# Mutations in a minibinder against a MarR family regulator

The target is a DNA-binding MarR family transcriptional regulator from Actinomycetes.

Target sequence: MTEIDTTGTRELAKALVGLSHHVLHMFNDIGRGHDLTAQQTELVCAVIVRDRVRMSDLGKVMHLEKSNLSGLVDRTEKRGLIMRRRDPEDRRVTYVELTEEGRQVATSTHCEVTRRLNDLVAQLPAEVQLSLTEVVEKITES

Starting binder sequence: SEVERRLGAIRLYGLYLMFKRSDRIGRNAGGADPDETFEAIVRAWIESLRAIKREADDFLRRAAAQ

Folding the sequences together gives this model.
Amino acid sequence: MTEIDTTGTRELAKALVGLSHHVLHMFNDIGRGHDLTAQQTELVCAVIVRDRVRMSDLGKVMHLEKSNLSGLVDRTEKRGLIMRRRDPEDRRVTYVELTEEGRQVATSTHCEVTRRLNDLVAQLPAEVQLSLTEVVEKITES
Amino acid sequence: SEVERRLGAIRLYGLYLMFKRSDRIGRNAGGADPDETFEAIVRAWIESLRAIKREADDFLRRAAAQ
């Protein structure tokens, strides 16, 4: 741990933070195009990944307290993008699902972010893109 | 296809969470050694990338079983 070259790690961390700010801004920008707040955009994107999500799990994923999450869900449900469903066999469990419009918004957001990310890297030489792919594959090798 | 869209959504949302984690680590450093903060950010990225791959692989296995 302490034997790592800290100069290389520091430069990598700065680059990762910079990339993070850029991509987060891109998500928020696209969500505003659908008249959504940043949190509403995150919510619909979180739900599409799992088809339906327990309220408790959604709070953990988004790092929101129950009251804040409940308010966010209320506002997003009023927009017609999600709906709440109670488990008929366990009244303590409430799920969040996307409506048809919610699925279309989440899918559109995903596609638009992907396209913008592709545009960012499109000017890089193909060899550089392949090298980055290989590095990520090596890091994620199980 | 629907499988491809779901896989893309899994990957993109995983990256979004990774980016939020990096930002959170940077904001919460408060007086910590800067080198320790940078190392924590890099470790968080590695962990997040591995988690994204596992979730994507799990989805693909489930999709292939149909």

All structures and binding outcomes described here come from computation, and none has been measured.

Variant 1. Arg6Pro, in the binder's first helix, gives weaker predicted binding than the starting design, which serves as the reference until a variant improves on it. Arg6 forms a salt bridge with target Asp51 and a hydrogen bond to the backbone of target Val49. With proline, the binder cannot be placed reliably on the target. Proline can make neither interaction and tends to distort helices, and either effect could account for the loss.

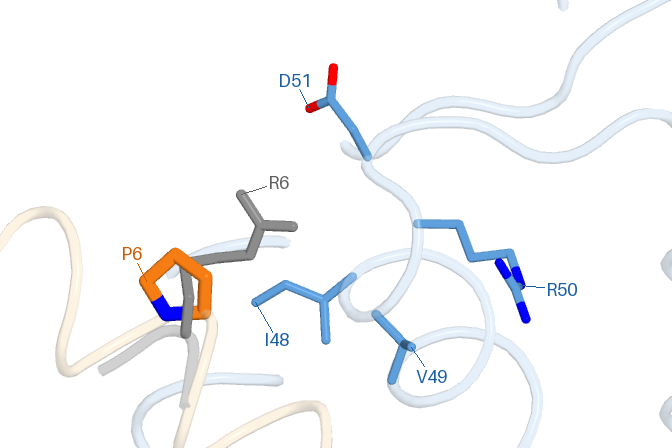
Arg6Pro is shown with the old side chain in gray, the new one in orange, and target Ile48, Val49, Arg50 and Asp51 in blue. Throughout, dashed lines are the polar contacts of just the one model drawn; a bond that most other predictions lack is treated as absent in the text.

Variant 2. Arg50Val, in the binder's second helix, lowers predicted affinity. The arginine donates a hydrogen bond to the backbone of target Ile139, whereas the valine variant yields no dependable model of the complex. A short, branched, nonpolar residue may be a poor substitute for a long, charged one here.

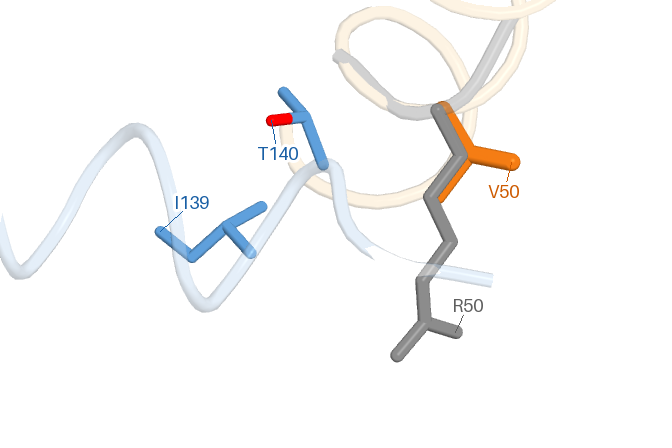
Arg50Val is shown beside target Ile139 and Thr140.

Variant 3. Trp45Tyr, also in the second helix, leaves predicted binding about the same. Tryptophan rests against target Leu16 and Leu19. Tyrosine gives up Leu19 but still touches Leu16, and it hydrogen bonds to that residue's backbone and to target Ser20. Elsewhere, binder Glu55 gains a salt bridge with target Arg50. The polar gains may offset the smaller ring, but with no net benefit, Trp45 stays.

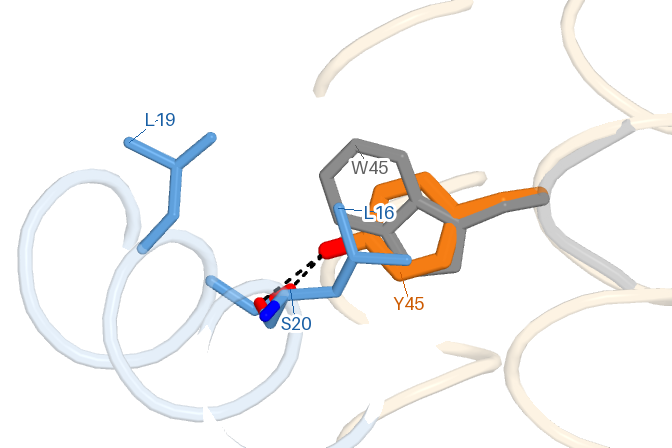
Trp45Tyr is shown with target Leu16, Leu19 and Ser20.

Variant 4. Ala9Tyr, in the first helix, outperforms the reference in silico by a wide margin. Alanine scarcely reaches target Ile48, Val49 and His110, while tyrosine lies against them and hydrogen bonds to target Thr107. The ring probably fills an underused space, with its hydroxyl securing a polar partner. Elsewhere, binder Glu55 pairs with target Arg50, and binder Leu12 loses contact with target Phe27. This variant becomes the reference.

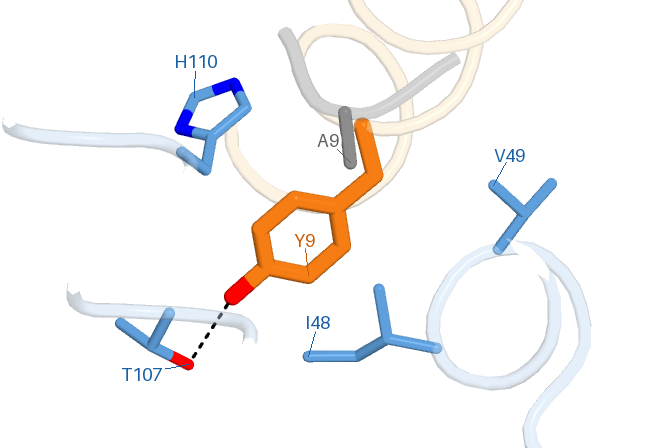
Ala9Tyr is shown among target Ile48, Val49, Thr107 and His110.

Variant 5. Lys53Ser, in the second helix, is expected to hurt binding. Both side chains touch target Thr140, so the contacts do not explain the difference. Lysine's length, positive charge or greater preference for helices may contribute, and it is retained.

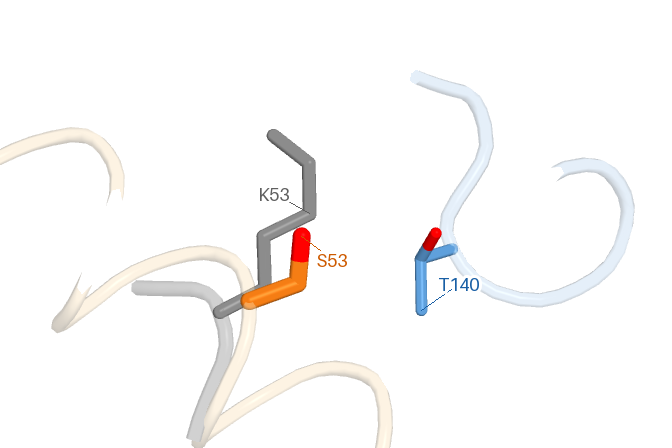
Lys53Ser is shown next to target Thr140.

Variant 6. Gly8Tyr, in the first helix, is predicted to be severely damaging. Gly8 lies close enough to target His110 to form a backbone hydrogen bond, and the tyrosine variant has no trustworthy bound arrangement. A reasonable inference is that this close approach leaves no room for a large ring.

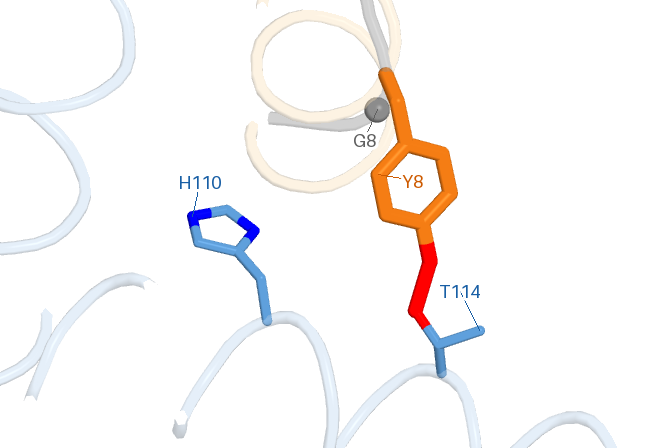
Gly8Tyr is shown with target His110 and Thr114.

Variant 7. With Phe38Ala, in the second helix, predicted binding is stronger. Phenylalanine contacts target Arg10, Ala13 and Lys14, whereas alanine sits against target Thr9 and Arg10. Binder Leu12 also regains its contact with target Phe27. The smaller side chain may let the binder settle more comfortably against this target helix. The new reference carries Ala38 together with Tyr9.

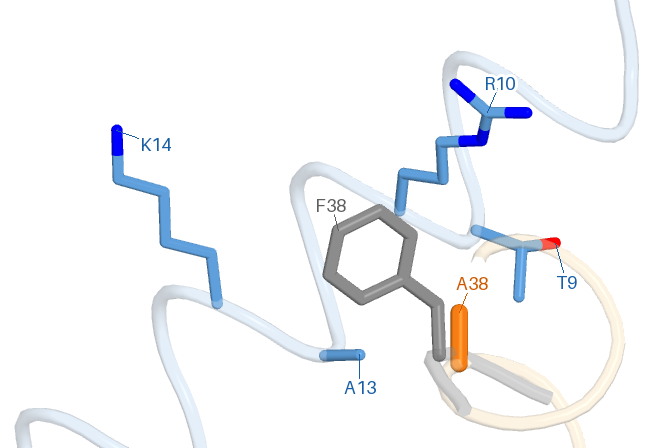
Phe38Ala is shown against target Thr9, Arg10, Ala13 and Lys14.

Variant 8. Tyr13Glu, in the first helix, is predicted to be tolerated, with no clear gain. Tyrosine covers a largely nonpolar patch formed by target Cys45, Ala46, Val49 and Val61. Glutamate keeps only Val49 but adds a salt bridge to target Arg50, while binder Leu12 parts from target Phe27. The charge pair may compensate for the lost packing. The reference keeps Tyr13.

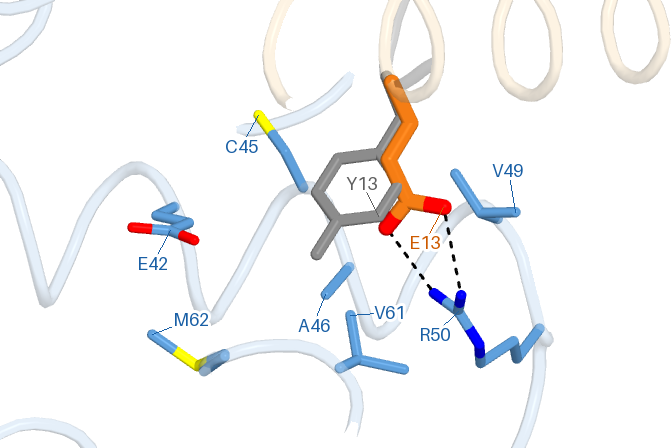
Tyr13Glu is shown with target residues including Cys45, Ala46, Val49, Arg50 and Val61.

Variant 9. Val42Trp, in the second helix, underperforms in silico. Valine fits against target Leu12 and Ala13, but tryptophan, despite its size, retains only the leucine contact. A new contact between binder Tyr13 and target Glu42 does not rescue the variant. The site appears better suited to a compact side chain.

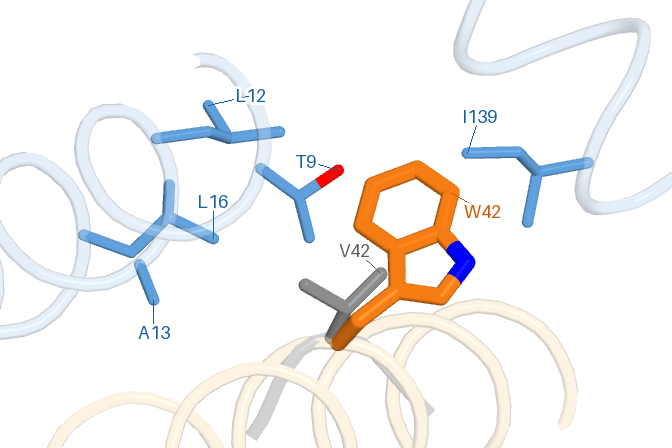
Val42Trp is shown with target Thr9, Leu12, Ala13, Leu16 and Ile139.

Variant 10. Tyr13Phe makes no appreciable difference to predicted affinity. Phenylalanine preserves the contacts with target Cys45, Ala46, Val49 and Val61 and adds target Glu42, although binder Leu12 loses target Phe27. The tyrosine hydroxyl thus seems dispensable on this patch. The mutation is not carried forward.

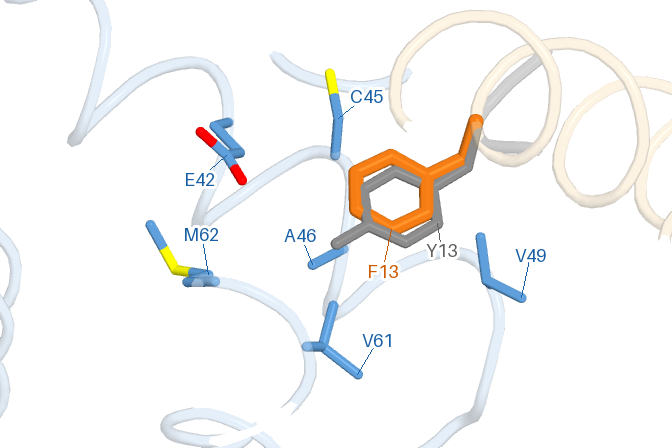
Tyr13Phe is shown among target Glu42, Cys45, Ala46, Val49, Val61 and Met62.

Variant 11. Lys53Arg performs on a par with the reference in silico. Arginine touches target Thr140, as lysine does, and adds a hydrogen bond to it. Binder Tyr9 gains a backbone hydrogen bond to target His110, while binder Leu49 loses contact with target Ile139. Taken with the serine result, this suggests that either long, basic residue serves at position 53. Lys53 remains.

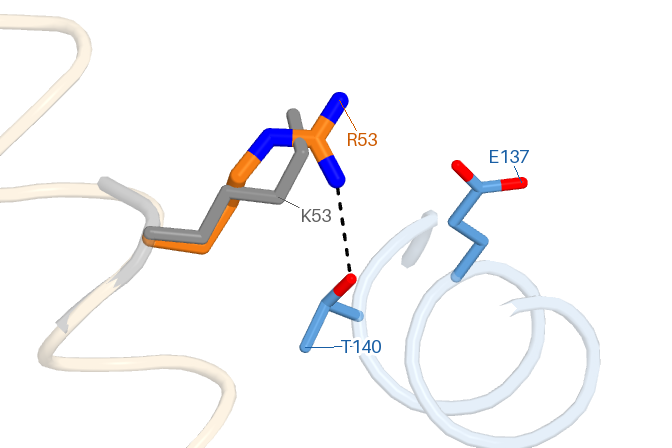
Lys53Arg is shown beside target Glu137 and Thr140.

Variant 12. With Leu49Tyr, in the second helix, predicted affinity is far lower. Leucine leans on target Ile139, whereas tyrosine meets target Val136 and Thr140 instead. The longer, more polar side chain may be unable to reproduce the fit of leucine against isoleucine, although this shift alone does not clearly explain so large a loss.

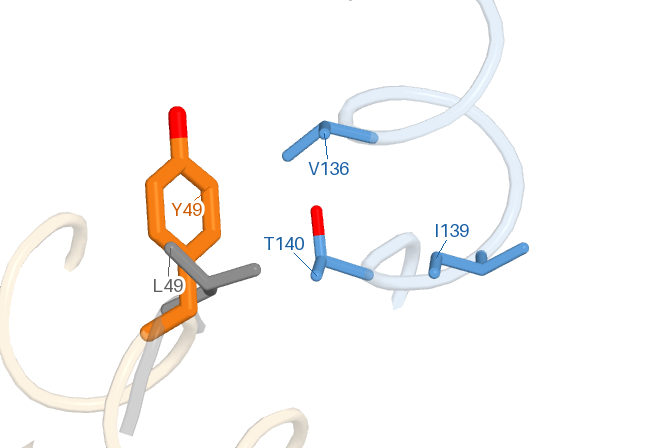
Leu49Tyr is shown with target Val136, Ile139 and Thr140.

Variant 13. Tyr9Leu weakens predicted binding. Leucine still touches target Ile48 and His110 and makes a backbone hydrogen bond to the histidine. It lacks, however, the tyrosine's contact with target Val49 and its hydrogen bond to target Thr107. This site seems to reward the ring's reach and polar tip over hydrophobicity alone, so Tyr9 is kept.

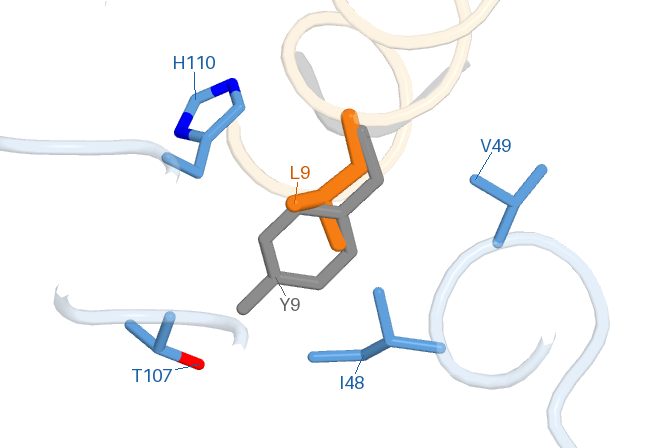
Tyr9Leu is shown among target Ile48, Val49, Thr107 and His110.

Variant 14. Ser22Val, in the first helix, is predicted to be advantageous. Serine only grazes target Val17 and Ser20, while valine makes fuller contact with both and reaches target Leu16. Binder Trp45 also gains a contact with target Leu12. Exchanging a small polar group for a branched hydrocarbon probably improves the fit to this mostly nonpolar surface. Val22 joins Tyr9 and Ala38 in the reference.

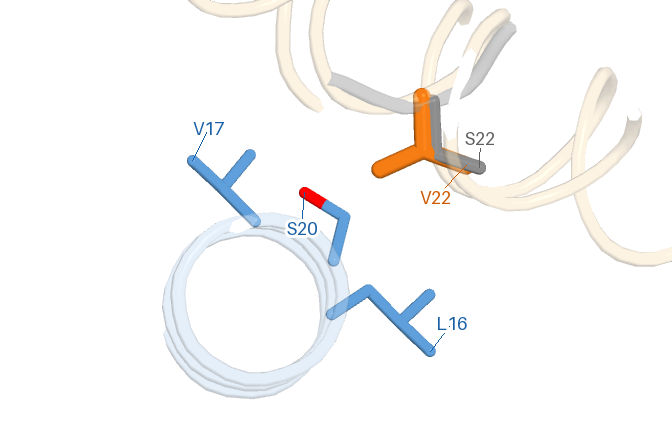
Ser22Val is shown against target Leu16, Val17 and Ser20.

Variant 15. Glu39Ala, in the second helix, is neutral for predicted binding. Glutamate merely brushes target Thr6 and Thr9, and alanine keeps only a marginal contact with Thr9. Binder Asp35 loses its hydrogen bond to target Thr6 without evident cost. Position 39 appears peripheral, and the reference is unchanged.

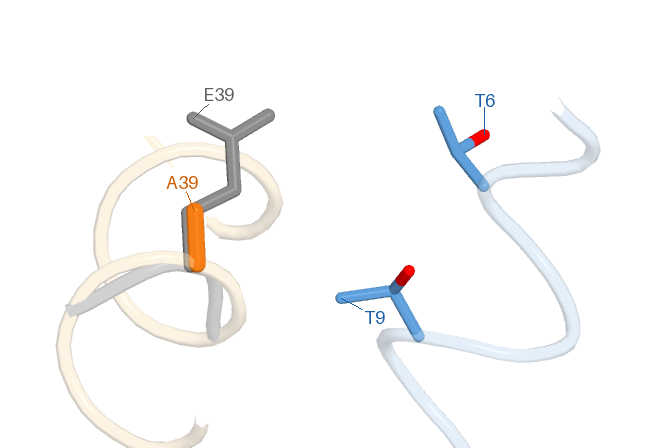
Glu39Ala is shown near target Thr6 and Thr9.

Variant 16. Phe19His, in the first helix, leaves predicted affinity essentially level. Both rings contact target Leu19, Ser20, Val23 and Leu24, and histidine adds a hydrogen bond to Ser20. Meanwhile, binder Asp35 loses its hydrogen bond to target Thr6, and binder Trp45 separates from target Leu12. The new bond may balance these losses and the ring's greater polarity. Phe19 is retained.

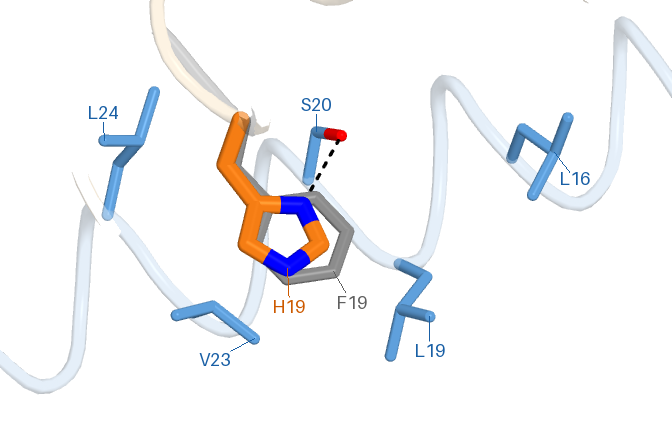
Phe19His is shown with target Leu16, Leu19, Ser20, Val23 and Leu24.

Variant 17. Ala38Lys is expected to hurt binding. Alanine sits against target Thr9 and Arg10, while lysine contacts target Arg10 and Ala13 and brings its positive charge close to the arginine. Binder Asp35 loses both its salt bridge with that arginine and its hydrogen bond to target Thr6. Repulsion is a likely cause, and the earlier comparison with phenylalanine suggests that bulk matters too.

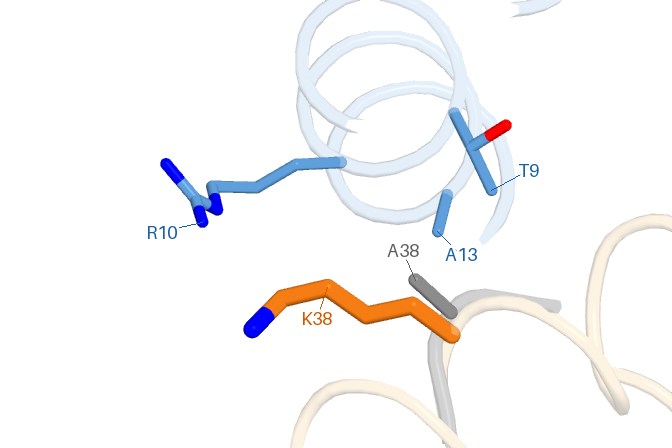
Ala38Lys is shown beside target Thr9, Arg10 and Ala13.

Variant 18. Arg50Lys in the binder is predicted to be tolerated, roughly matching the reference. Lysine makes only glancing contact with target Ile139 and Thr140 and lacks the arginine's hydrogen bond to the Ile139 backbone. The bond between binder Asp35 and target Thr6 also disappears. The arginine's hydrogen bond therefore seems less important than the length or charge that both residues share. The reference keeps arginine.

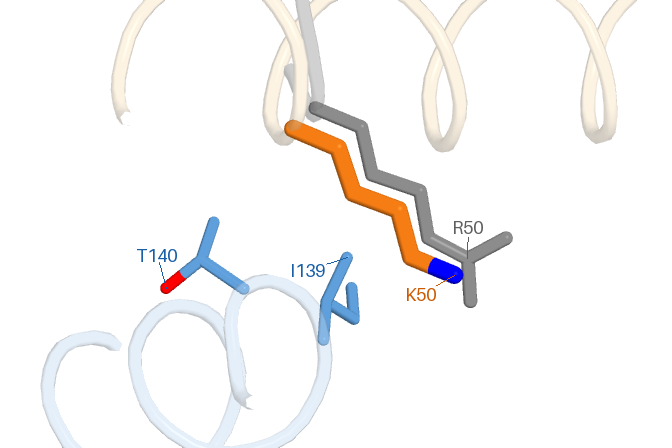
Arg50Lys is shown near target Ile139 and Thr140.

Variant 19. Arg50Phe, at the same binder position, underperforms the reference in silico. The ring lies against target Thr140, and the hydrogen bond to the backbone of target Ile139 is gone. Since lysine also lacks that bond but is tolerated, the valine and phenylalanine results more plausibly reflect the loss of a flexible, positively charged side chain.

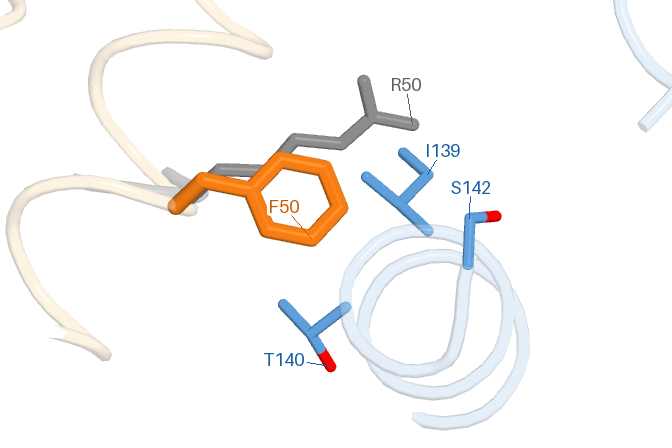
Arg50Phe is shown with target Ile139, Thr140 and Ser142.

The best design overall is variant 14, which combines Ala9Tyr, Ser22Val and Phe38Ala. Its predicted binding is far stronger than that of the starting design, and its interface is modelled with confidence.

Final binder sequence: SEVERRLGYIRLYGLYLMFKRVDRIGRNAGGADPDETAEAIVRAWIESLRAIKREADDFLRRAAAQ

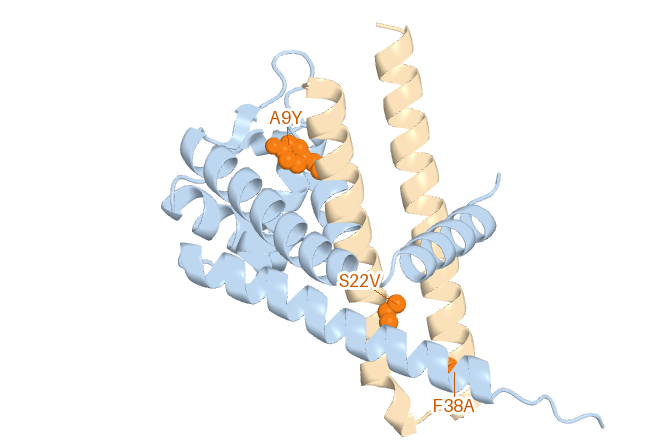
The whole final complex is shown with the target in pale blue, the binder in pale orange, and the mutated side chains Tyr9, Val22 and Ala38 as orange spheres.

Against this target, the predictions favor two helices with largely nonpolar contact faces and side chains sized to each site. On the first helix, the largest gain comes from tyrosine at position 9, which spans target Ile48, Val49 and His110 and hydrogen bonds to Thr107. Valine is preferred to serine at position 22, facing target Leu16 and Val17. Position 13 accepts an aromatic ring or a glutamate that pairs with target Arg50, and position 19 accepts phenylalanine or histidine. Binder Arg6 pairs with target Asp51. Binder Leu12 and Tyr16 cover target Phe27, and binder Tyr16 and Lys20 engage target Glu42, although no variant tests these positions.

On the second helix, the predictions favor compact residues at positions 38 and 42, tryptophan or tyrosine at 45 against target Leu16, and leucine at 49 against target Ile139. Long, basic side chains suit positions 50 and 53, near the end of the target chain. The predictions weigh most heavily against tyrosine in place of binder Gly8 or Leu49. They also disfavor proline at binder position 6, bulk at 38 or 42, a positive charge beside target Arg10, nonpolar residues at binder position 50 and serine at 53.